# Nanobody substitutions at the surface of flagellar protein FliT

The starting design was a 125-residue nanobody, modelled against a helical face of the flagellar protein FliT from Gammaproteobacteria.

Target sequence: MSKPENHDKSITDQWISWKKILDASQQLVQLAEQKNWSRLERLQQDRDQLIEQFFLAQPHPELISKIQSDIKTICDQDRKIIQMVEKNREQLGAEAQRLKSMKNRIQQYVSTEKS

Starting nanobody: QVQLVESGGGSVQAGGSLRLSCVASGDLSSMNAVGWFRQAPGKEREGVAALDVGDGSTYYADSVKGRFTVSLDNAKNTVYLQMNSLKPEDTALYYCAAMKRRGFTLFYPEDYDYWGQGTQVTVSA

Modelled complex:
Amino acid sequence: MSKPENHDKSITDQWISWKKILDASQQLVQLAEQKNWSRLERLQQDRDQLIEQFFLAQPHPELISKIQSDIKTICDQDRKIIQMVEKNREQLGAEAQRLKSMKNRIQQYVSTEKS
Amino acid sequence: QVQLVESGGGSVQAGGSLRLSCVASGDLSSMNAVGWFRQAPGKEREGVAALDVGDGSTYYADSVKGRFTVSLDNAKNTVYLQMNSLKPEDTALYYCAAMKRRGFTLFYPEDYDYWGQGTQVTVSA
């Protein structure tokens, strides 16, 4: 026997929207692992808009405990993404410093060359 | 418009491997994404693995990451799911799907326009 759809439709719609947010957050981690930064930026913007839209209304009381737990998961995932971005910046910075050091060595050799 | 036909399902012992294939009647290179979903008895259909056709990036459910690999062979118009280190909890009907229009995530079934009939995978302990 099915429940009245009108009463269940609101909580079901909120659950579906929330699951989209969770799926996007999991996908963001994997995009960061794949260094697909442009897709990561685009999906992050879309997810944050969906989060904003989701909280324009009060979450149904039956979902609050799940949402609070999932918010912690999302924050942990975002923290991992930040760490991967910073590691990528450090790697790029180290390569830039190596090239700068090579240029300086070459300039030293040229300046010590006798006429 | 596009028909998807899965094959390669079957029975295997835990720890074994299977490779699922999905042949399409239409050009998969024109899709936004292709992917695999599964449904175990009494459970909702869930995303397993998906591939963004535009840049080749992949997305996996946490329960299969590291064990399953999705790939697309444009020349054969075929998407594959290589399943290694299979577990009894992987037992399900596996569906191939394709997304024509850009969706929000790669694992939301309502964004997929074309679906296959499914192929059964059974993993015994």

Residues are numbered sequentially along each chain, without an antibody numbering scheme. The nanobody's CDR3 loop lay along the target's I16–Q27 stretch, with F104 also reaching target D46, R47 and L50. In CDR2, Y59 rested against target Q26, Q27 and Q30, while D52 and D55 formed salt bridges with target R39. Framework residues Y60 and K65 engaged target Q30 and E33.

All structures and binding effects described here came from computer prediction, not from experiment. Each candidate carried a substitution in the nanobody and was compared with its parent, the best design up to that point.

## 1. F104Y

F104Y, in CDR3, scored below the parent. The phenylalanine had sat among target K20, A24, D46, R47 and L50, and the tyrosine variant could not be placed reliably. The added hydroxyl may have been hard to fit or to hydrogen-bond in that partly nonpolar site.

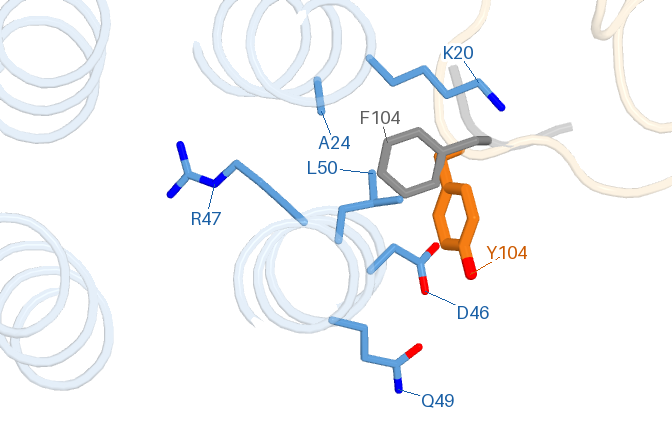
F104Y near target K20, A24, D46, R47 and L50, with the old side chain gray, the new one orange and target residues blue. These views use one predicted model apiece and draw its polar contacts as dashes; a bond that most other predictions lack is treated as absent in the text.

## 2. Y59K

Predicted binding was far weaker with Y59K in CDR2. The tyrosine had covered target Q26, Q27 and Q30, whereas the lysine variant had no dependable binding mode. A flexible, charged side chain was probably a poor replacement against this uncharged patch.

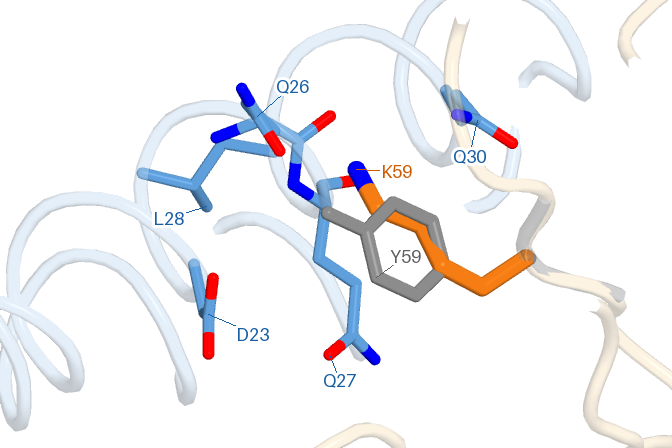
Y59K laid onto the parent's pose, near target Q26, Q27 and Q30.

## 3. Y108V

Y108V, in CDR3, was expected to enhance affinity and became the parent. Tyrosine had touched target I16 and K20, while valine nestled against K19, K20 and D23. Nanobody F104 gained a backbone hydrogen bond to target Q27 and contact with L43, ceding K20 to nanobody T105, which left target A24. Nanobody D55 lost its hydrogen bond to target N36. The smaller side chain may have let CDR3 settle better along the helix.

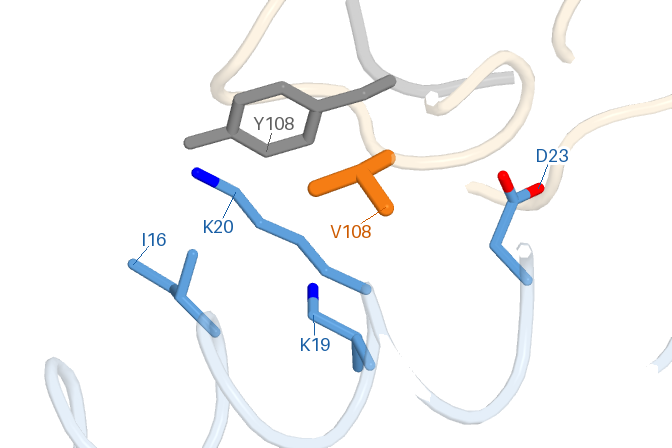
Y108V beside target I16, K19, K20 and D23.

## 4. L106D

The L106D candidate was far less likely to bind, by the model, and its placement was uncertain. In the parent, this CDR3 leucine lay against target Q27 and hydrogen-bonded through its backbone to target D23. Aspartate would put a negative charge near D23, so repulsion was a plausible cause.

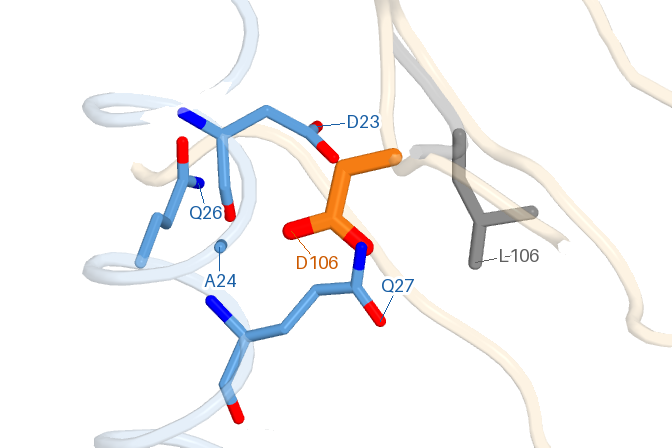
L106D laid onto the parent's pose, near target D23 and Q27.

## 5. L106A

L106A was superior by the score and was carried forward. Alanine kept both the backbone bond to target D23 and the contact with Q27, and nanobody S57 gained a hydrogen bond to target N36. Leucine's extra bulk appeared unnecessary where the main chain supplied the polar interaction.

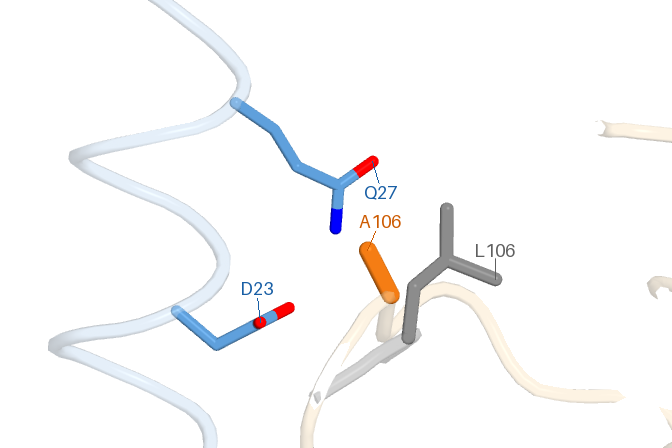
L106A beside target D23 and Q27.

## 6. A106P

With A106P, predicted binding became far weaker, and the model found no convincing arrangement of the complex. Proline lacks the amide hydrogen that alanine could donate to target D23, and it restricts backbone geometry. Either property could have unseated the loop.

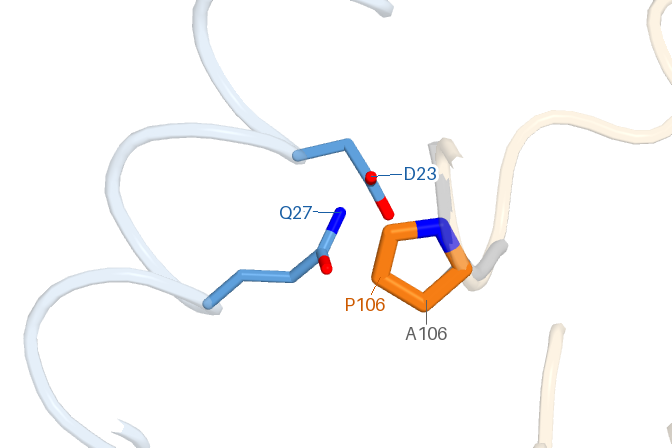
A106P laid onto the parent's pose, near target D23 and Q27.

## 7. E110R

E110R, in CDR3, scored far below the parent. The glutamate had leaned against target I16 and formed a salt bridge with K19, but the arginine variant did not settle into a reliable pose. Reversing the charge probably turned attraction to that lysine into repulsion.

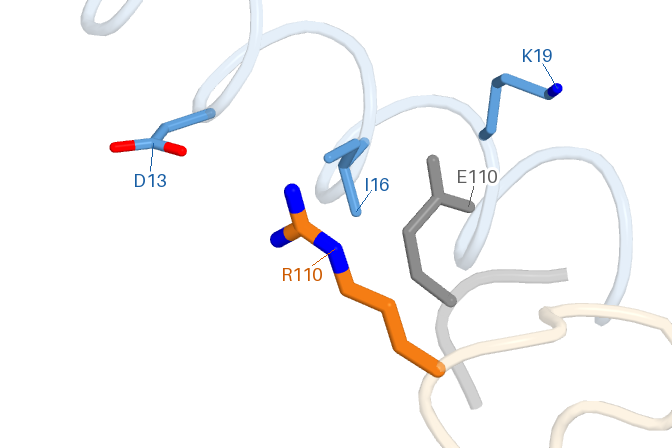
E110R near target D13, I16 and K19.

## 8. F107G

F107G left predicted binding about the same and was not adopted. This CDR3 position hydrogen-bonded to target D23 through its backbone with either residue, suggesting that the ring contributed little. Elsewhere, nanobody Y59 exchanged contact with target L31 for Q26, and S57 lost its bond to target N36.

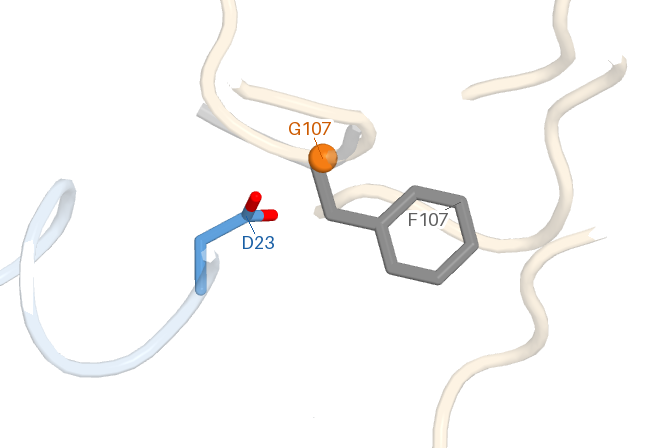
F107G beside target D23.

## 9. Y59W

Y59W was expected to reduce affinity. In this parent, the tyrosine contacted target Q27, Q30 and L31 and hydrogen-bonded to R39. Tryptophan still touched Q27, Q30 and R39 but lost L31 and the hydrogen bond, while nanobody S57 switched its bond from target N36 to R39. The larger ring may have fitted poorly beside L31.

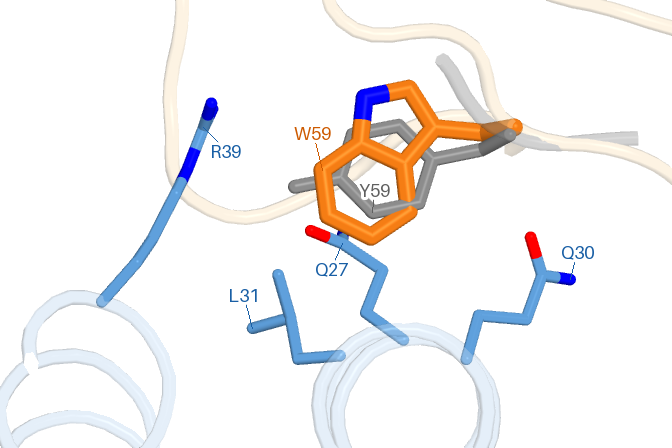
Y59W among target Q27, Q30, L31 and R39.

## 10. E110Q

The E110Q candidate was far inferior by the score. Glutamine kept the contact with target I16, but the salt bridge to K19 became an ordinary hydrogen bond, and nanobody F104 lost contact with target A24. Since glutamine closely matches glutamate in shape, this result and E110R together pointed to the negative charge as the important feature.

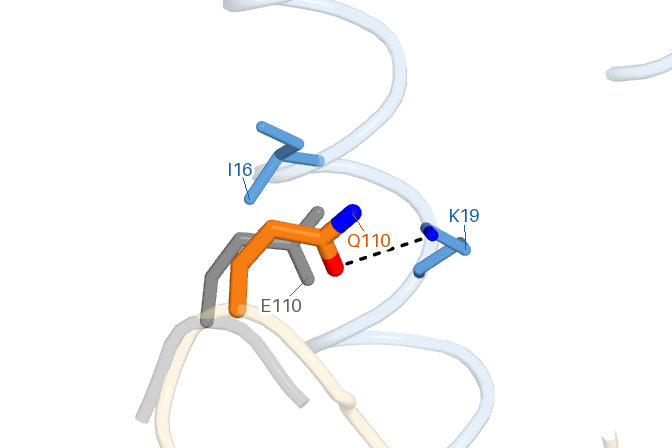
E110Q beside target I16 and K19.

## 11. T105I

Predicted binding was far weaker for T105I in CDR3. Threonine had rested on target K20, whereas isoleucine left it and made a backbone hydrogen bond to Q27. Nanobody F104 lost its own bond to Q27 and its contact with target D46, and A106 lost its bond to target D23. The larger, nonpolar residue seemed to displace the loop, a cost that new bonds from nanobody Y60 and D62 to target Q26 did not offset.

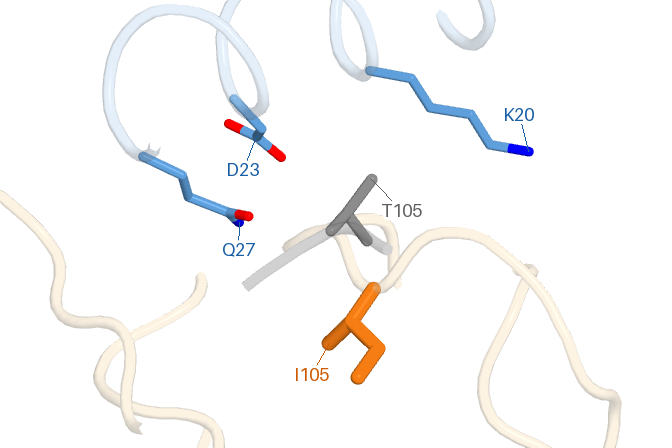
T105I near target K20, D23 and Q27.

## 12. Y59F

Y59F scored level with the parent and was set aside. Phenylalanine retained target Q27, Q30 and L31 and touched R39 without hydrogen-bonding to it, so the tyrosine hydroxyl appeared dispensable. Nanobody F104 also shifted, losing target A24 and L43 and replacing its backbone bond to Q27 with a packing contact.

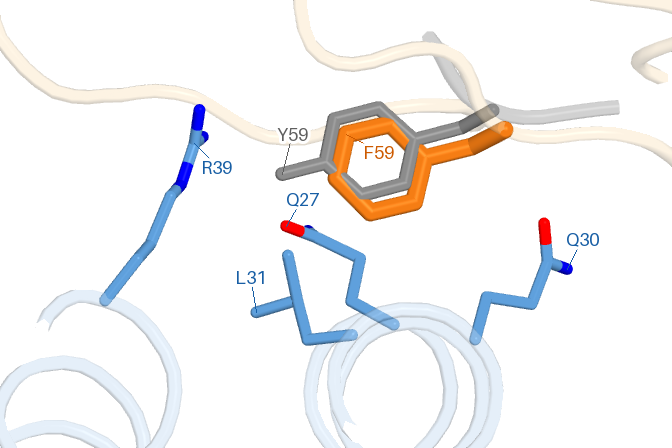
Y59F among target Q27, Q30, L31 and R39.

## 13. Y59I

Y59I made the nanobody more likely to bind, by the model, and became the parent. Isoleucine preserved the contacts with target Q27, Q30 and L31, although the hydrogen bond to R39 disappeared, as did that between nanobody S57 and target N36. The contacts alone did not explain the gain. A compact, branched hydrocarbon may have fitted beside L31 better than an aromatic ring or a charged chain.

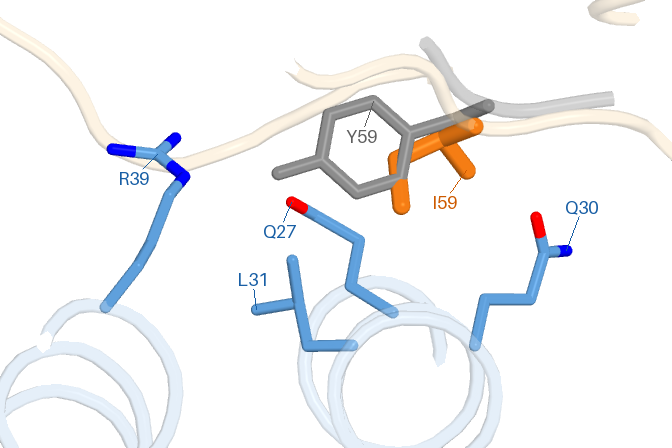
Y59I among target Q27, Q30, L31 and R39.

## 14. D55Y

D55Y, in CDR2, was expected to leave affinity essentially unchanged and was not kept. In this parent, the aspartate only grazed target N36, R39 and R42. Tyrosine lay against R39, but the new contact may merely have compensated for the loss of a negative charge near the arginines.

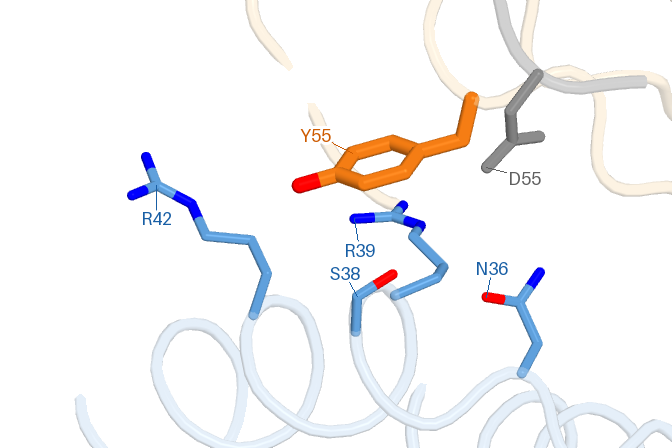
D55Y near target N36, R39 and R42.

## 15. D55F

D55F also scored about even with the parent, which was retained. Phenylalanine, like tyrosine, replaced the aspartate's marginal contacts with packing against target R39. The similar results suggested a tolerant position at the edge of the interface.

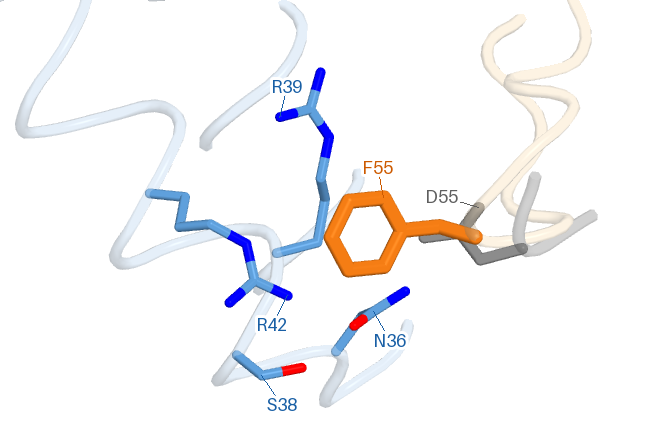
D55F near target N36, R39 and R42.

## 16. T58Q

Predicted binding held steady with T58Q in CDR2, and the parent stayed in place. Both residues hydrogen-bonded to target Q34 through the backbone, which probably explained why the side chain made little difference.

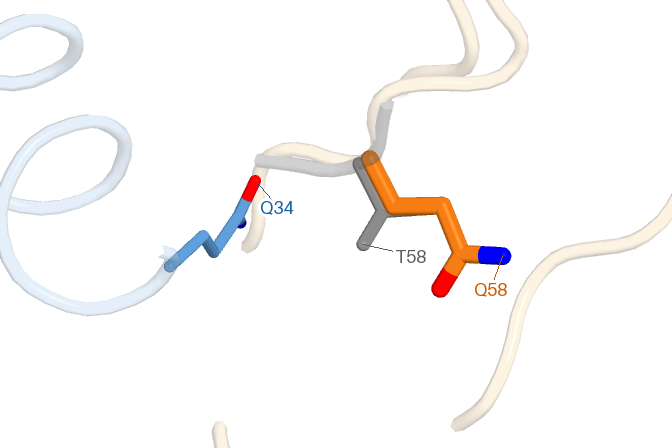
T58Q beside target Q34.

## 17. S57R

S57R, in CDR2, scored below the parent. Serine had made only glancing contact with target Q34, N36 and R39. Arginine pressed against R39 and brought like charges together, which probably outweighed a new contact between nanobody F104 and target L50.

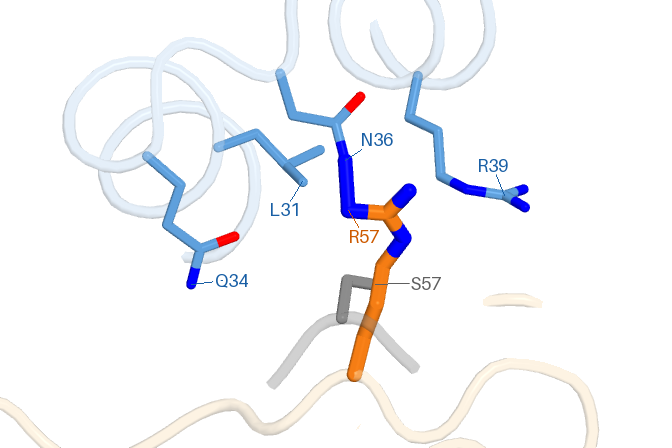
S57R near target Q34, N36 and R39.

## The resulting design

The best design was Y59I+L106A+Y108V. Its predicted binding was far stronger than that of the starting nanobody, and its interface was modelled with confidence.

Final nanobody: QVQLVESGGGSVQAGGSLRLSCVASGDLSSMNAVGWFRQAPGKEREGVAALDVGDGSTIYADSVKGRFTVSLDNAKNTVYLQMNSLKPEDTALYYCAAMKRRGFTAFVPEDYDYWGQGTQVTVSA

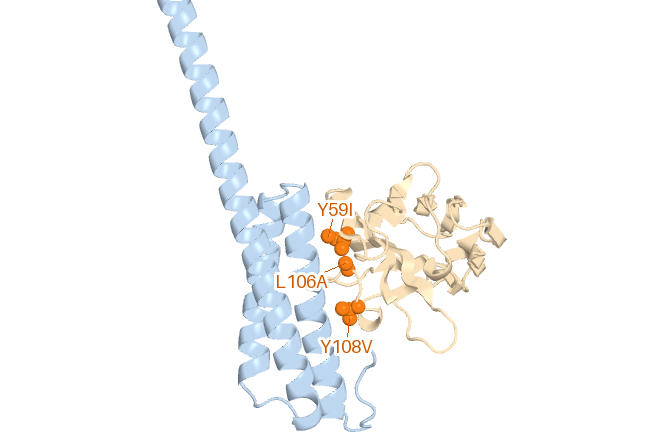
The whole final complex, with the target pale blue, the nanobody pale orange and the side chains that differ from the start as orange spheres.

## What the predictions favor against FliT

The predictions favor a CDR3 that lies closely along the target's I16–Q27 helix. Nanobody F104 reached target A24, L43 and D46, and backbone hydrogen bonds ran from F104 to target Q27 and from A106 and F107 to target D23. The preferred side chains were phenylalanine at 104, threonine at 105, alanine at 106 and valine at 108. A negative charge at 110, facing target K19, was strongly favored, and nanobody D111 paired with neighboring target K20.

Around CDR2, the model favors a compact hydrophobic residue at 59, against target Q27, Q30 and L31. Salt bridges from nanobody D52 to target R39 and from K65 to target E33, with backbone bonds from T58 to target Q34 and Y60 to target Q30, completed the modelled interface, although their importance was not tested. Nanobody positions 55, 58 and 107 tolerated the replacements tried.

The predictions argue against placing like charges near target K19, D23 or R39, or neutralizing nanobody E110. They also disfavor tyrosine at 104, isoleucine at 105, proline at 106, and lysine or tryptophan at 59. Every retained substitution made a side chain smaller while keeping it uncharged, suggesting that close fit mattered more on this surface than added bulk.